# Mutations in a nanobody designed against an ASCH domain

This site, on an ASCH domain-containing protein from Pseudomonadota, mixes acidic side chains with nonpolar patches of leucine, proline and aromatic rings. A binder has to cover those patches without stranding a carboxylate away from water or a hydrogen-bonding partner. The binder here is a 120-residue nanobody, numbered sequentially along its chain.

Target sequence: MKRINAILGSGAESNPEMGPIDDYWDQVIESYPELAVDHQMRSIGIDEETTGLIIDFIKEGEKVGTFSLPWLMESENIPNSHTGQPIILLSYDGKPEIVVQITEIEETTFGEIDYEVTKIDGPPVRDPDVWIPLHRDYWNNILKPYGRACTDDMPVIVEHFKMVYSE

Starting nanobody: QVQLQESGGGLVQAGGSLRLSCAASGSILSSYYVGWYRQAPGKEREFVAGIAPLDYTRYADSVKGRFTISRDNDTVYLQMNSLKPEDTAVYYCAAKFLSPPGKPDDFGYWGQGTQVTVSS

Co-folded model of the target and the binder:
Amino acid sequence: MKRINAILGSGAESNPEMGPIDDYWDQVIESYPELAVDHQMRSIGIDEETTGLIIDFIKEGEKVGTFSLPWLMESENIPNSHTGQPIILLSYDGKPEIVVQITEIEETTFGEIDYEVTKIDGPPVRDPDVWIPLHRDYWNNILKPYGRACTDDMPVIVEHFKMVYSE
Amino acid sequence: QVQLQESGGGLVQAGGSLRLSCAASGSILSSYYVGWYRQAPGKEREFVAGIAPLDYTRYADSVKGRFTISRDNDTVYLQMNSLKPEDTAVYYCAAKFLSPPGKPDDFGYWGQGTQVTVSS
């Protein structure tokens, strides 16, 4: 059983303590043996406050998916996710908070994204008129070191999920 | 590029009120998570209050019931009531991405700060 480190970035939270994560995962699979498969761990959000808000939306069932960029995954040598894969979501300080499980993978491009996609995100950003400019700005910033830009033809993986463990 | 400007700081007696404002040169605060932070001399910067689109709000425990964050289009306000000497600090606003998984680097935009001094 393999844990894929899918944390993106170089900030203080990119090197979490693995002991607490190992213990957390042991609790998860003891309660839900069907989750004893290869899985990822990721951070979400950019600081303590945004991470907390996003995790709260997931816990409340208001955010039911996320997004990954094949260009970024390739550059960081991180395998793409797949249907059925569990993902441990970490708090900003690197502690395990929840587990989500991918229910569906959808491939699209940035230019094709509309409400049918953005509706899976948390309520503050669901409106495409909010979502699209926000993510263009964000993704342009994180792609710049890799010589890429958030263009209309940029591939985007839409990762639908459900929360399967919270603690 | 978004530039933020805080205003409304000053000197106030304990028990008094102040209203801080945060405005953006780029006219986009209605789409960002906007947070107020404060830093007293010799202390680390700490979260005070935040507001996301559709008026989702969060508060630090130390200010709940006394401070109210609100937004009017591209201006975010922090109404500070029942001020205490321990609220003395430089107050900063920040506009931050409320985004999916990404780098933990802080890619948000920050203001230069406004001083709040609460005399006993």

All structures are computational predictions, and each outcome comes from evaluating the modelled interface rather than from experiment.

In the starting model, the nanobody's CDR2 lies against the target's P123 and P124, while CDR1 and CDR3 meet the helix bearing L134, D137 and Y138. Framework residues Y37 and F47 contact target E49. Each round mutates the best design so far and is compared with it.

## Round 1: L54R

L54R, in CDR2, is expected to make a much weaker binder. The leucine rests on the target's P123 and P124, whereas the arginine variant has no reliable bound model. Proline rings offer nothing to a charged group, which may explain the loss. The starting design stays.

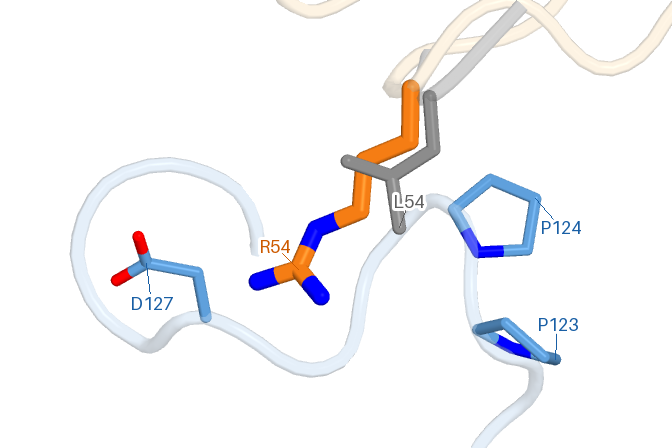
L54R near target P123, P124 and D127, with the old side chain in gray, the new one in orange and target residues in blue. Dashes in these pictures mark polar contacts in a single prediction; the text counts only contacts that most of the models share.

## Round 2: F97L

With F97L in CDR3, the nanobody is expected to bind far more weakly. The phenylalanine lies against target L134, D137 and Y138, and with leucine the complex cannot be modelled with confidence. Both side chains are nonpolar, so this helix face probably needs the breadth of the ring.

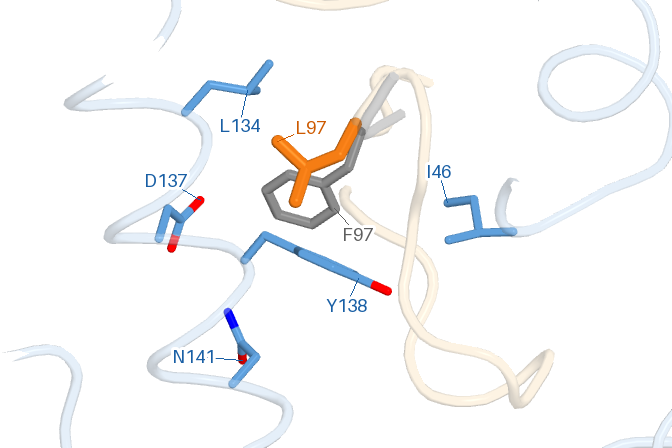
F97L laid onto the earlier design's pose, with target L134, D137 and Y138.

## Round 3: Y56G

A much weaker binder is also expected from Y56G. This CDR2 tyrosine spans target F57, P123 and P124, a natural setting for an aromatic ring. Glycine leaves the placement of the nanobody uncertain, plausibly because it removes that surface and loosens the backbone.

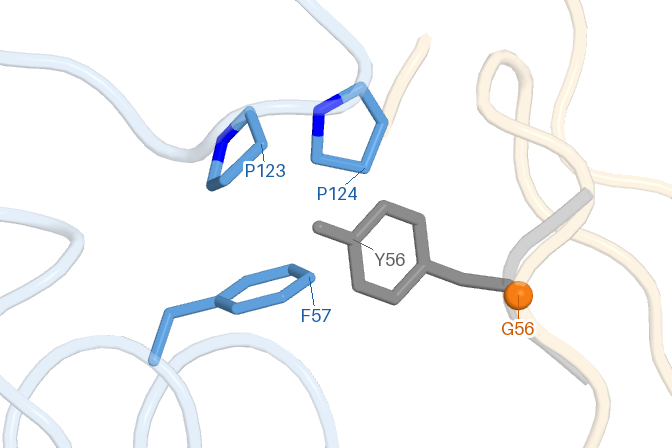
Y56G superimposed on the earlier design's pose, beside target F57, P123 and P124.

## Round 4: G108P

G108P sharply weakens predicted binding. This CDR3 glycine has no lasting contact with the target, so lost contacts cannot explain why the variant lacks a dependable pose. Proline may forbid a backbone conformation that the loop needs. The starting design remains the best so far.

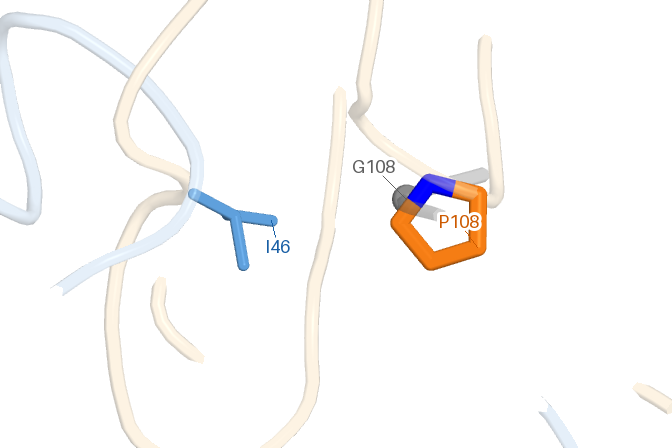
G108P laid onto the earlier design's pose, near target I46.

## Round 5: P101W

The P101W variant is expected to be a stronger binder and becomes the best design so far. The CDR3 proline only grazes target S43, T66, F67 and Y138, while tryptophan settles against A6, R42, S68 and M73. The large indole likely fills space that proline leaves unused. Nearby, the nanobody's K103 leaves target I142, meets Y92 and forms a salt bridge with E13, which may also contribute.

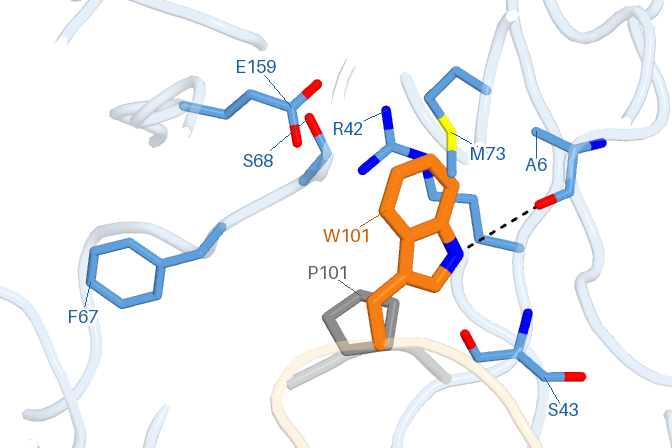
P101W among target A6, R42, S68 and M73.

## Round 6: L54W

L54W is expected to give a far weaker binder. Tryptophan replaces the leucine on target P123 and P124, and no trustworthy complex emerges. Since arginine also fares badly here, charge alone is an unlikely explanation, and the position may lack room for a larger side chain.

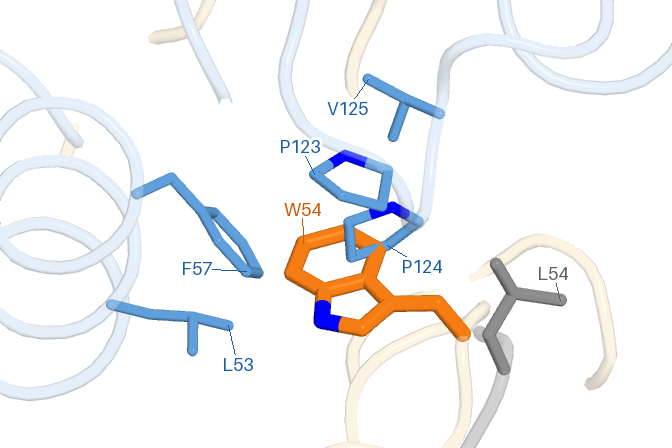
L54W placed on the earlier design's pose, with target F57, P123 and P124.

## Round 7: R58Y

Predicted binding falls steeply with R58Y in CDR2. The arginine lies along target G52 and L53, donates a hydrogen bond to the G52 backbone and pairs with D56. Tyrosine cannot supply that positive charge, a possible reason why the variant has no well-defined pose.

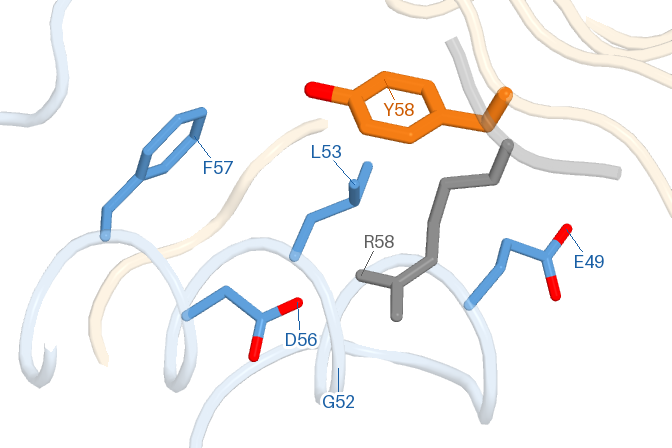
R58Y beside target G52, L53 and D56.

## Round 8: L98F

L98F, in CDR3, is expected to be a much weaker binder. Phenylalanine keeps the leucine's contacts with target T50, L53 and P124 and adds I54 and V125. The nanobody's W101 gains a hydrogen bond to target S68, while its K103 leaves E13 and Y92 for a salt bridge with E76. These contacts do not explain the loss, though the rigid ring may crowd the pocket.

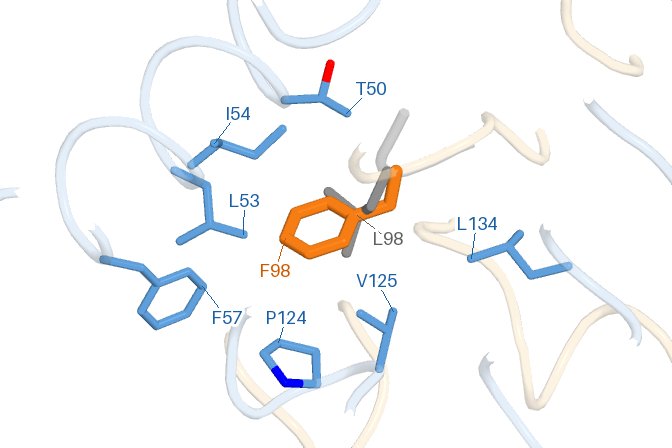
L98F among target T50, L53, I54, P124 and V125.

## Round 9: Y32F and S99K

Together, Y32F in CDR1 and S99K in CDR3 are expected to weaken binding greatly. Beforehand, the tyrosine touches target L134 and hydrogen-bonds to D137, and the serine sits against Y138. The variant cannot be placed reliably. The missing hydroxyl at position 32, the long charged lysine, or both could be responsible.

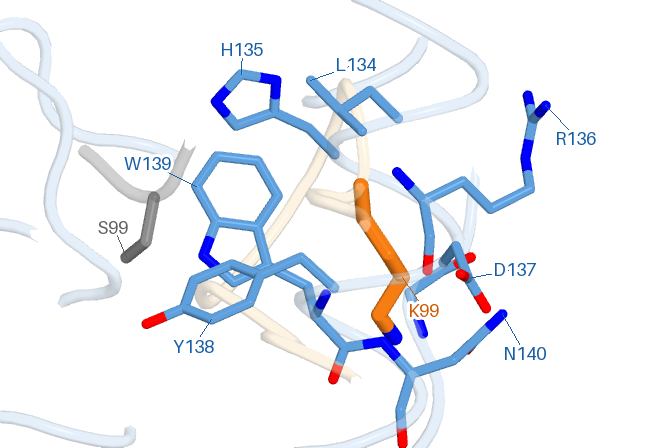
S99K laid onto the earlier design's pose, near target L134, D137 and Y138.

## Round 10: P53D

For P53D in CDR2, the expectation is a far weaker binder. The proline rests on target P124, and with aspartate the binding mode is unresolved. The mutation puts a carboxylate beside a nonpolar ring and frees the loop backbone, either of which could be costly.

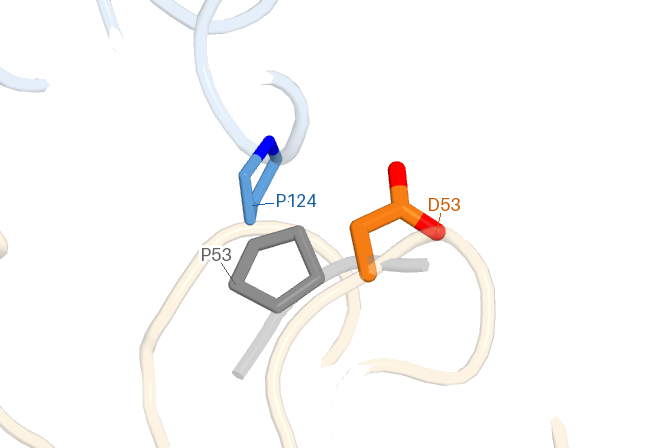
P53D next to target P124.

## Round 11: L98T

L98T likewise yields a much weaker predicted binder. Leucine reaches target T50, L53 and P124, but the shorter, more polar threonine gives no convincing complex. Taken with L98F, this suggests a pocket suited to leucine's size and shape. The P101W design is still the best so far.

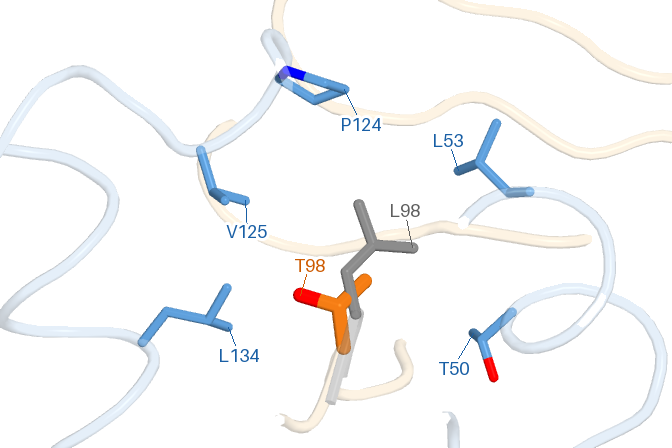
L98T with target T50, L53 and P124.

## Round 12: K103R

K103R, in CDR3, is expected to be a stronger binder and is carried forward alongside P101W. The lysine touches target E13, I46 and Y92, with a salt bridge to E13 and a backbone hydrogen bond to L8. Arginine instead lies against Y138 and I142, where its flat guanidinium group may fit better.

Elsewhere, the nanobody's R58 trades its salt bridge with target D56 for a hydrogen bond to the E49 backbone, and its P104 moves from target Y138 to G9. With so much rearranged, no single contact clearly accounts for the gain.

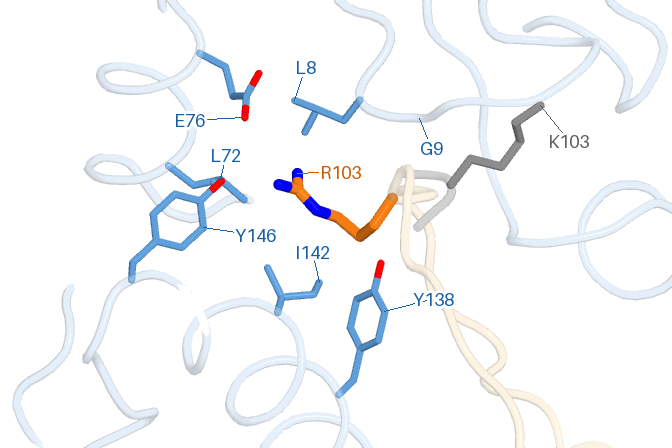
K103R near target L8, E76, Y138 and I142.

## Round 13: R103Q and Y109K

Combining R103Q and Y109K in CDR3 is expected to produce a much weaker binder. In the best design so far, the arginine contacts target Y138 and I142, and the tyrosine hydrogen-bonds to D137. The variant has no credible pose. It loses a charge at one position and a phenol ring at the other, and their effects cannot be separated.

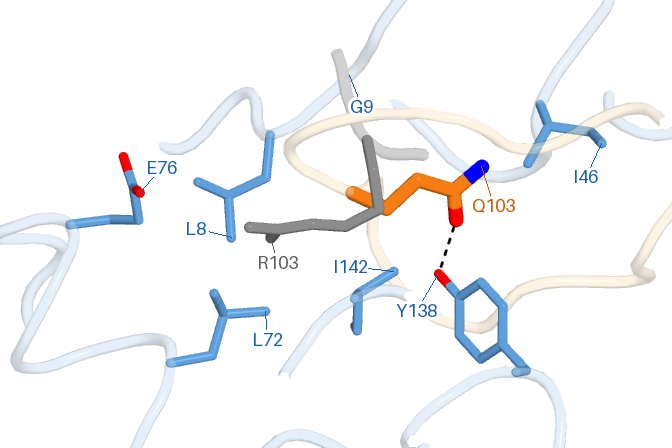
R103Q with target E76, Y138 and I142.

## Round 14: S31I and P100V

A stronger binder is expected from S31I in CDR1 with P100V in CDR3, and both join the best design so far. Serine only brushes target D129, V130 and L134, whereas isoleucine lies against V130, P133 and L134. Valine keeps the proline's backbone hydrogen bond to target G45 while shifting its side-chain contact from T66 to Y138. Better nonpolar packing is a plausible cause, but neither mutation is tested alone.

The nanobody's R58 also returns from the target's E49 backbone to D56, and its Y109 gains a hydrogen bond to N141. Its L54 and P104 lose touch with target P123 and G9, respectively.

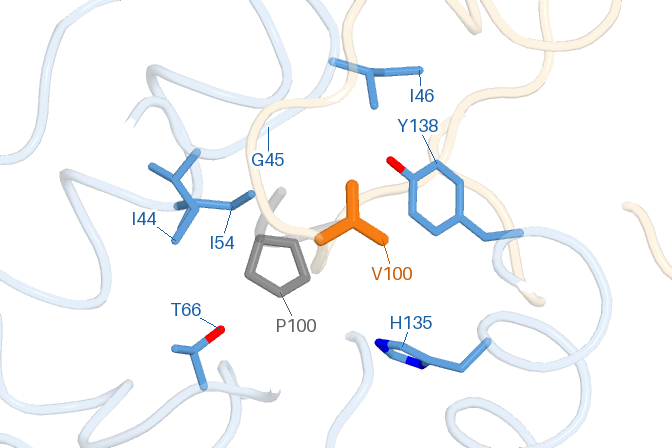
P100V near target G45, T66 and Y138.

## Round 15: Y32W

Y32W is expected to be a far weaker binder. Tryptophan still touches target L134 and lies against D137, but the tyrosine's hydrogen bond to D137 disappears. Covering a carboxylate without bonding to it is probably unfavorable.

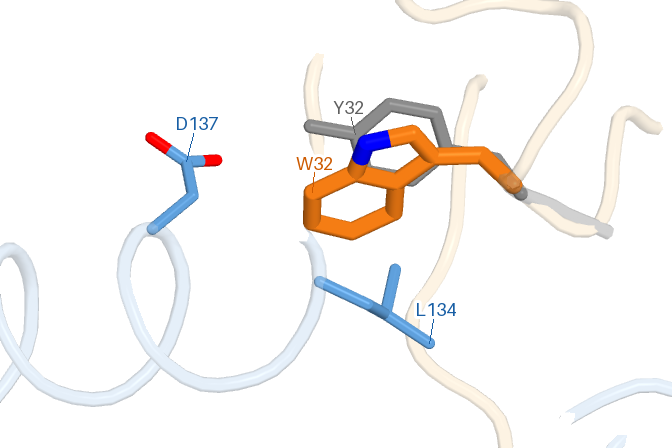
Y32W beside target L134 and D137.

## Round 16: Y32N

With Y32N, expected binding is again much weaker. Asparagine retains contact with target L134 but makes no hydrogen bond to D137, presumably because it is too short. Every substitution tried at this position, including Y32F in its paired round, removes the hydroxyl that reaches the aspartate.

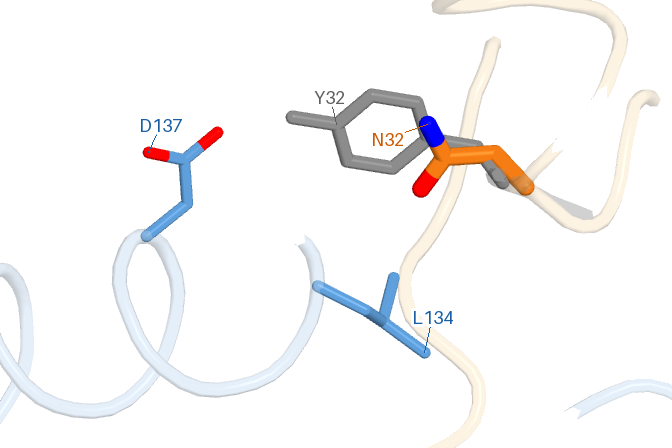
Y32N with target L134 and D137.

## Round 17: P53W

P53W is expected to leave the nanobody a much weaker binder. Tryptophan contacts target P124 as proline does, but the neighbouring nanobody residue L54 slips from P124 to P123, and R103 picks up target L8. These shifts hardly explain so large a loss. As aspartate also fares poorly, proline's role may be to hold CDR2 in shape.

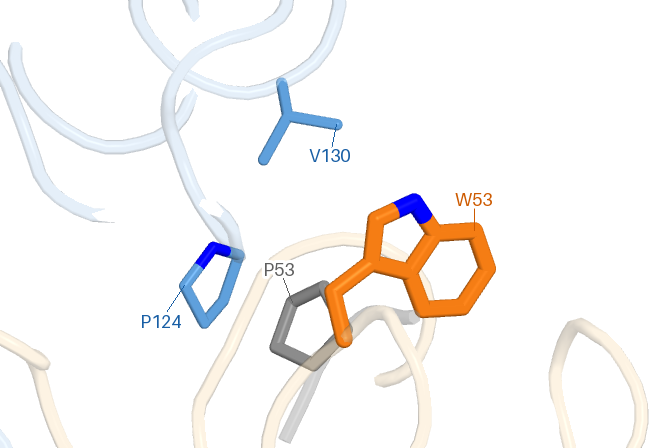
P53W near target P124 and V130.

## The best design

The best design overall comes from round 14 and carries S31I, P100V, P101W and K103R. It is expected to be a much stronger binder than the starting nanobody, and its interface is modelled with confidence.

Final nanobody: QVQLQESGGGLVQAGGSLRLSCAASGSILSIYYVGWYRQAPGKEREFVAGIAPLDYTRYADSVKGRFTISRDNDTVYLQMNSLKPEDTAVYYCAAKFLSVWGRPDDFGYWGQGTQVTVSS

In this model, the nanobody's W101 lies against target R42, I44, T66 and L89 and hydrogen-bonds to S68 and E159. Its R103 touches I142 and forms a salt bridge with E76. These partners differ from those first seen for each mutation, so the detailed contacts deserve caution.

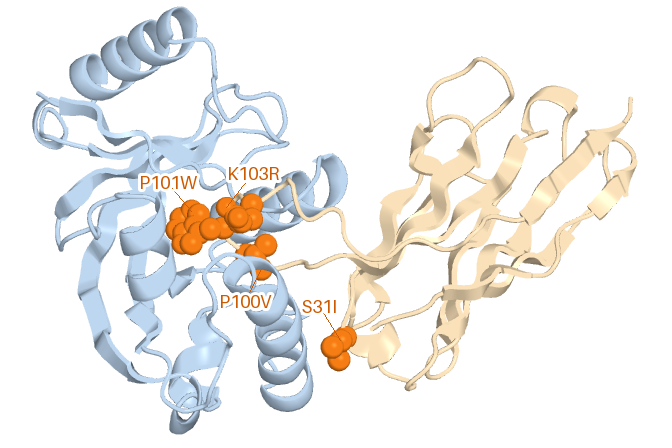
The final complex, with the target in pale blue, the nanobody in pale orange and side chains that differ from the start as orange spheres.

## What the target wants from a binder

The predictions favor closely fitted nonpolar side chains at the heart of the interface. Nanobody P53, L54 and Y56 cover the target's proline-rich loop around P124, L98 fits between that loop and the helix bearing T50 and L53, and F97 spreads over L134 and Y138. Added bulk is favored where the original residue barely reaches the target, as with tryptophan at 101. Isoleucine at 31 and valine at 100 are supported as a pair.

For the target's acidic groups, the models favor partners with the right reach: tyrosine at nanobody position 32 for D137, arginine at 58 for D56, and arginine at 103 near E76. The nanobody's Y37 and K96 also engage target E49 and D47, though neither is varied, and its Y109 bonds to D137 and N141 but is changed only in a pair.

The predictions argue against resizing residues that already fit, placing charges against the proline-rich loop, losing the hydroxyl at nanobody position 32, and replacing P53 or putting proline at 108. Extra contacts alone are no guarantee of stronger predicted binding.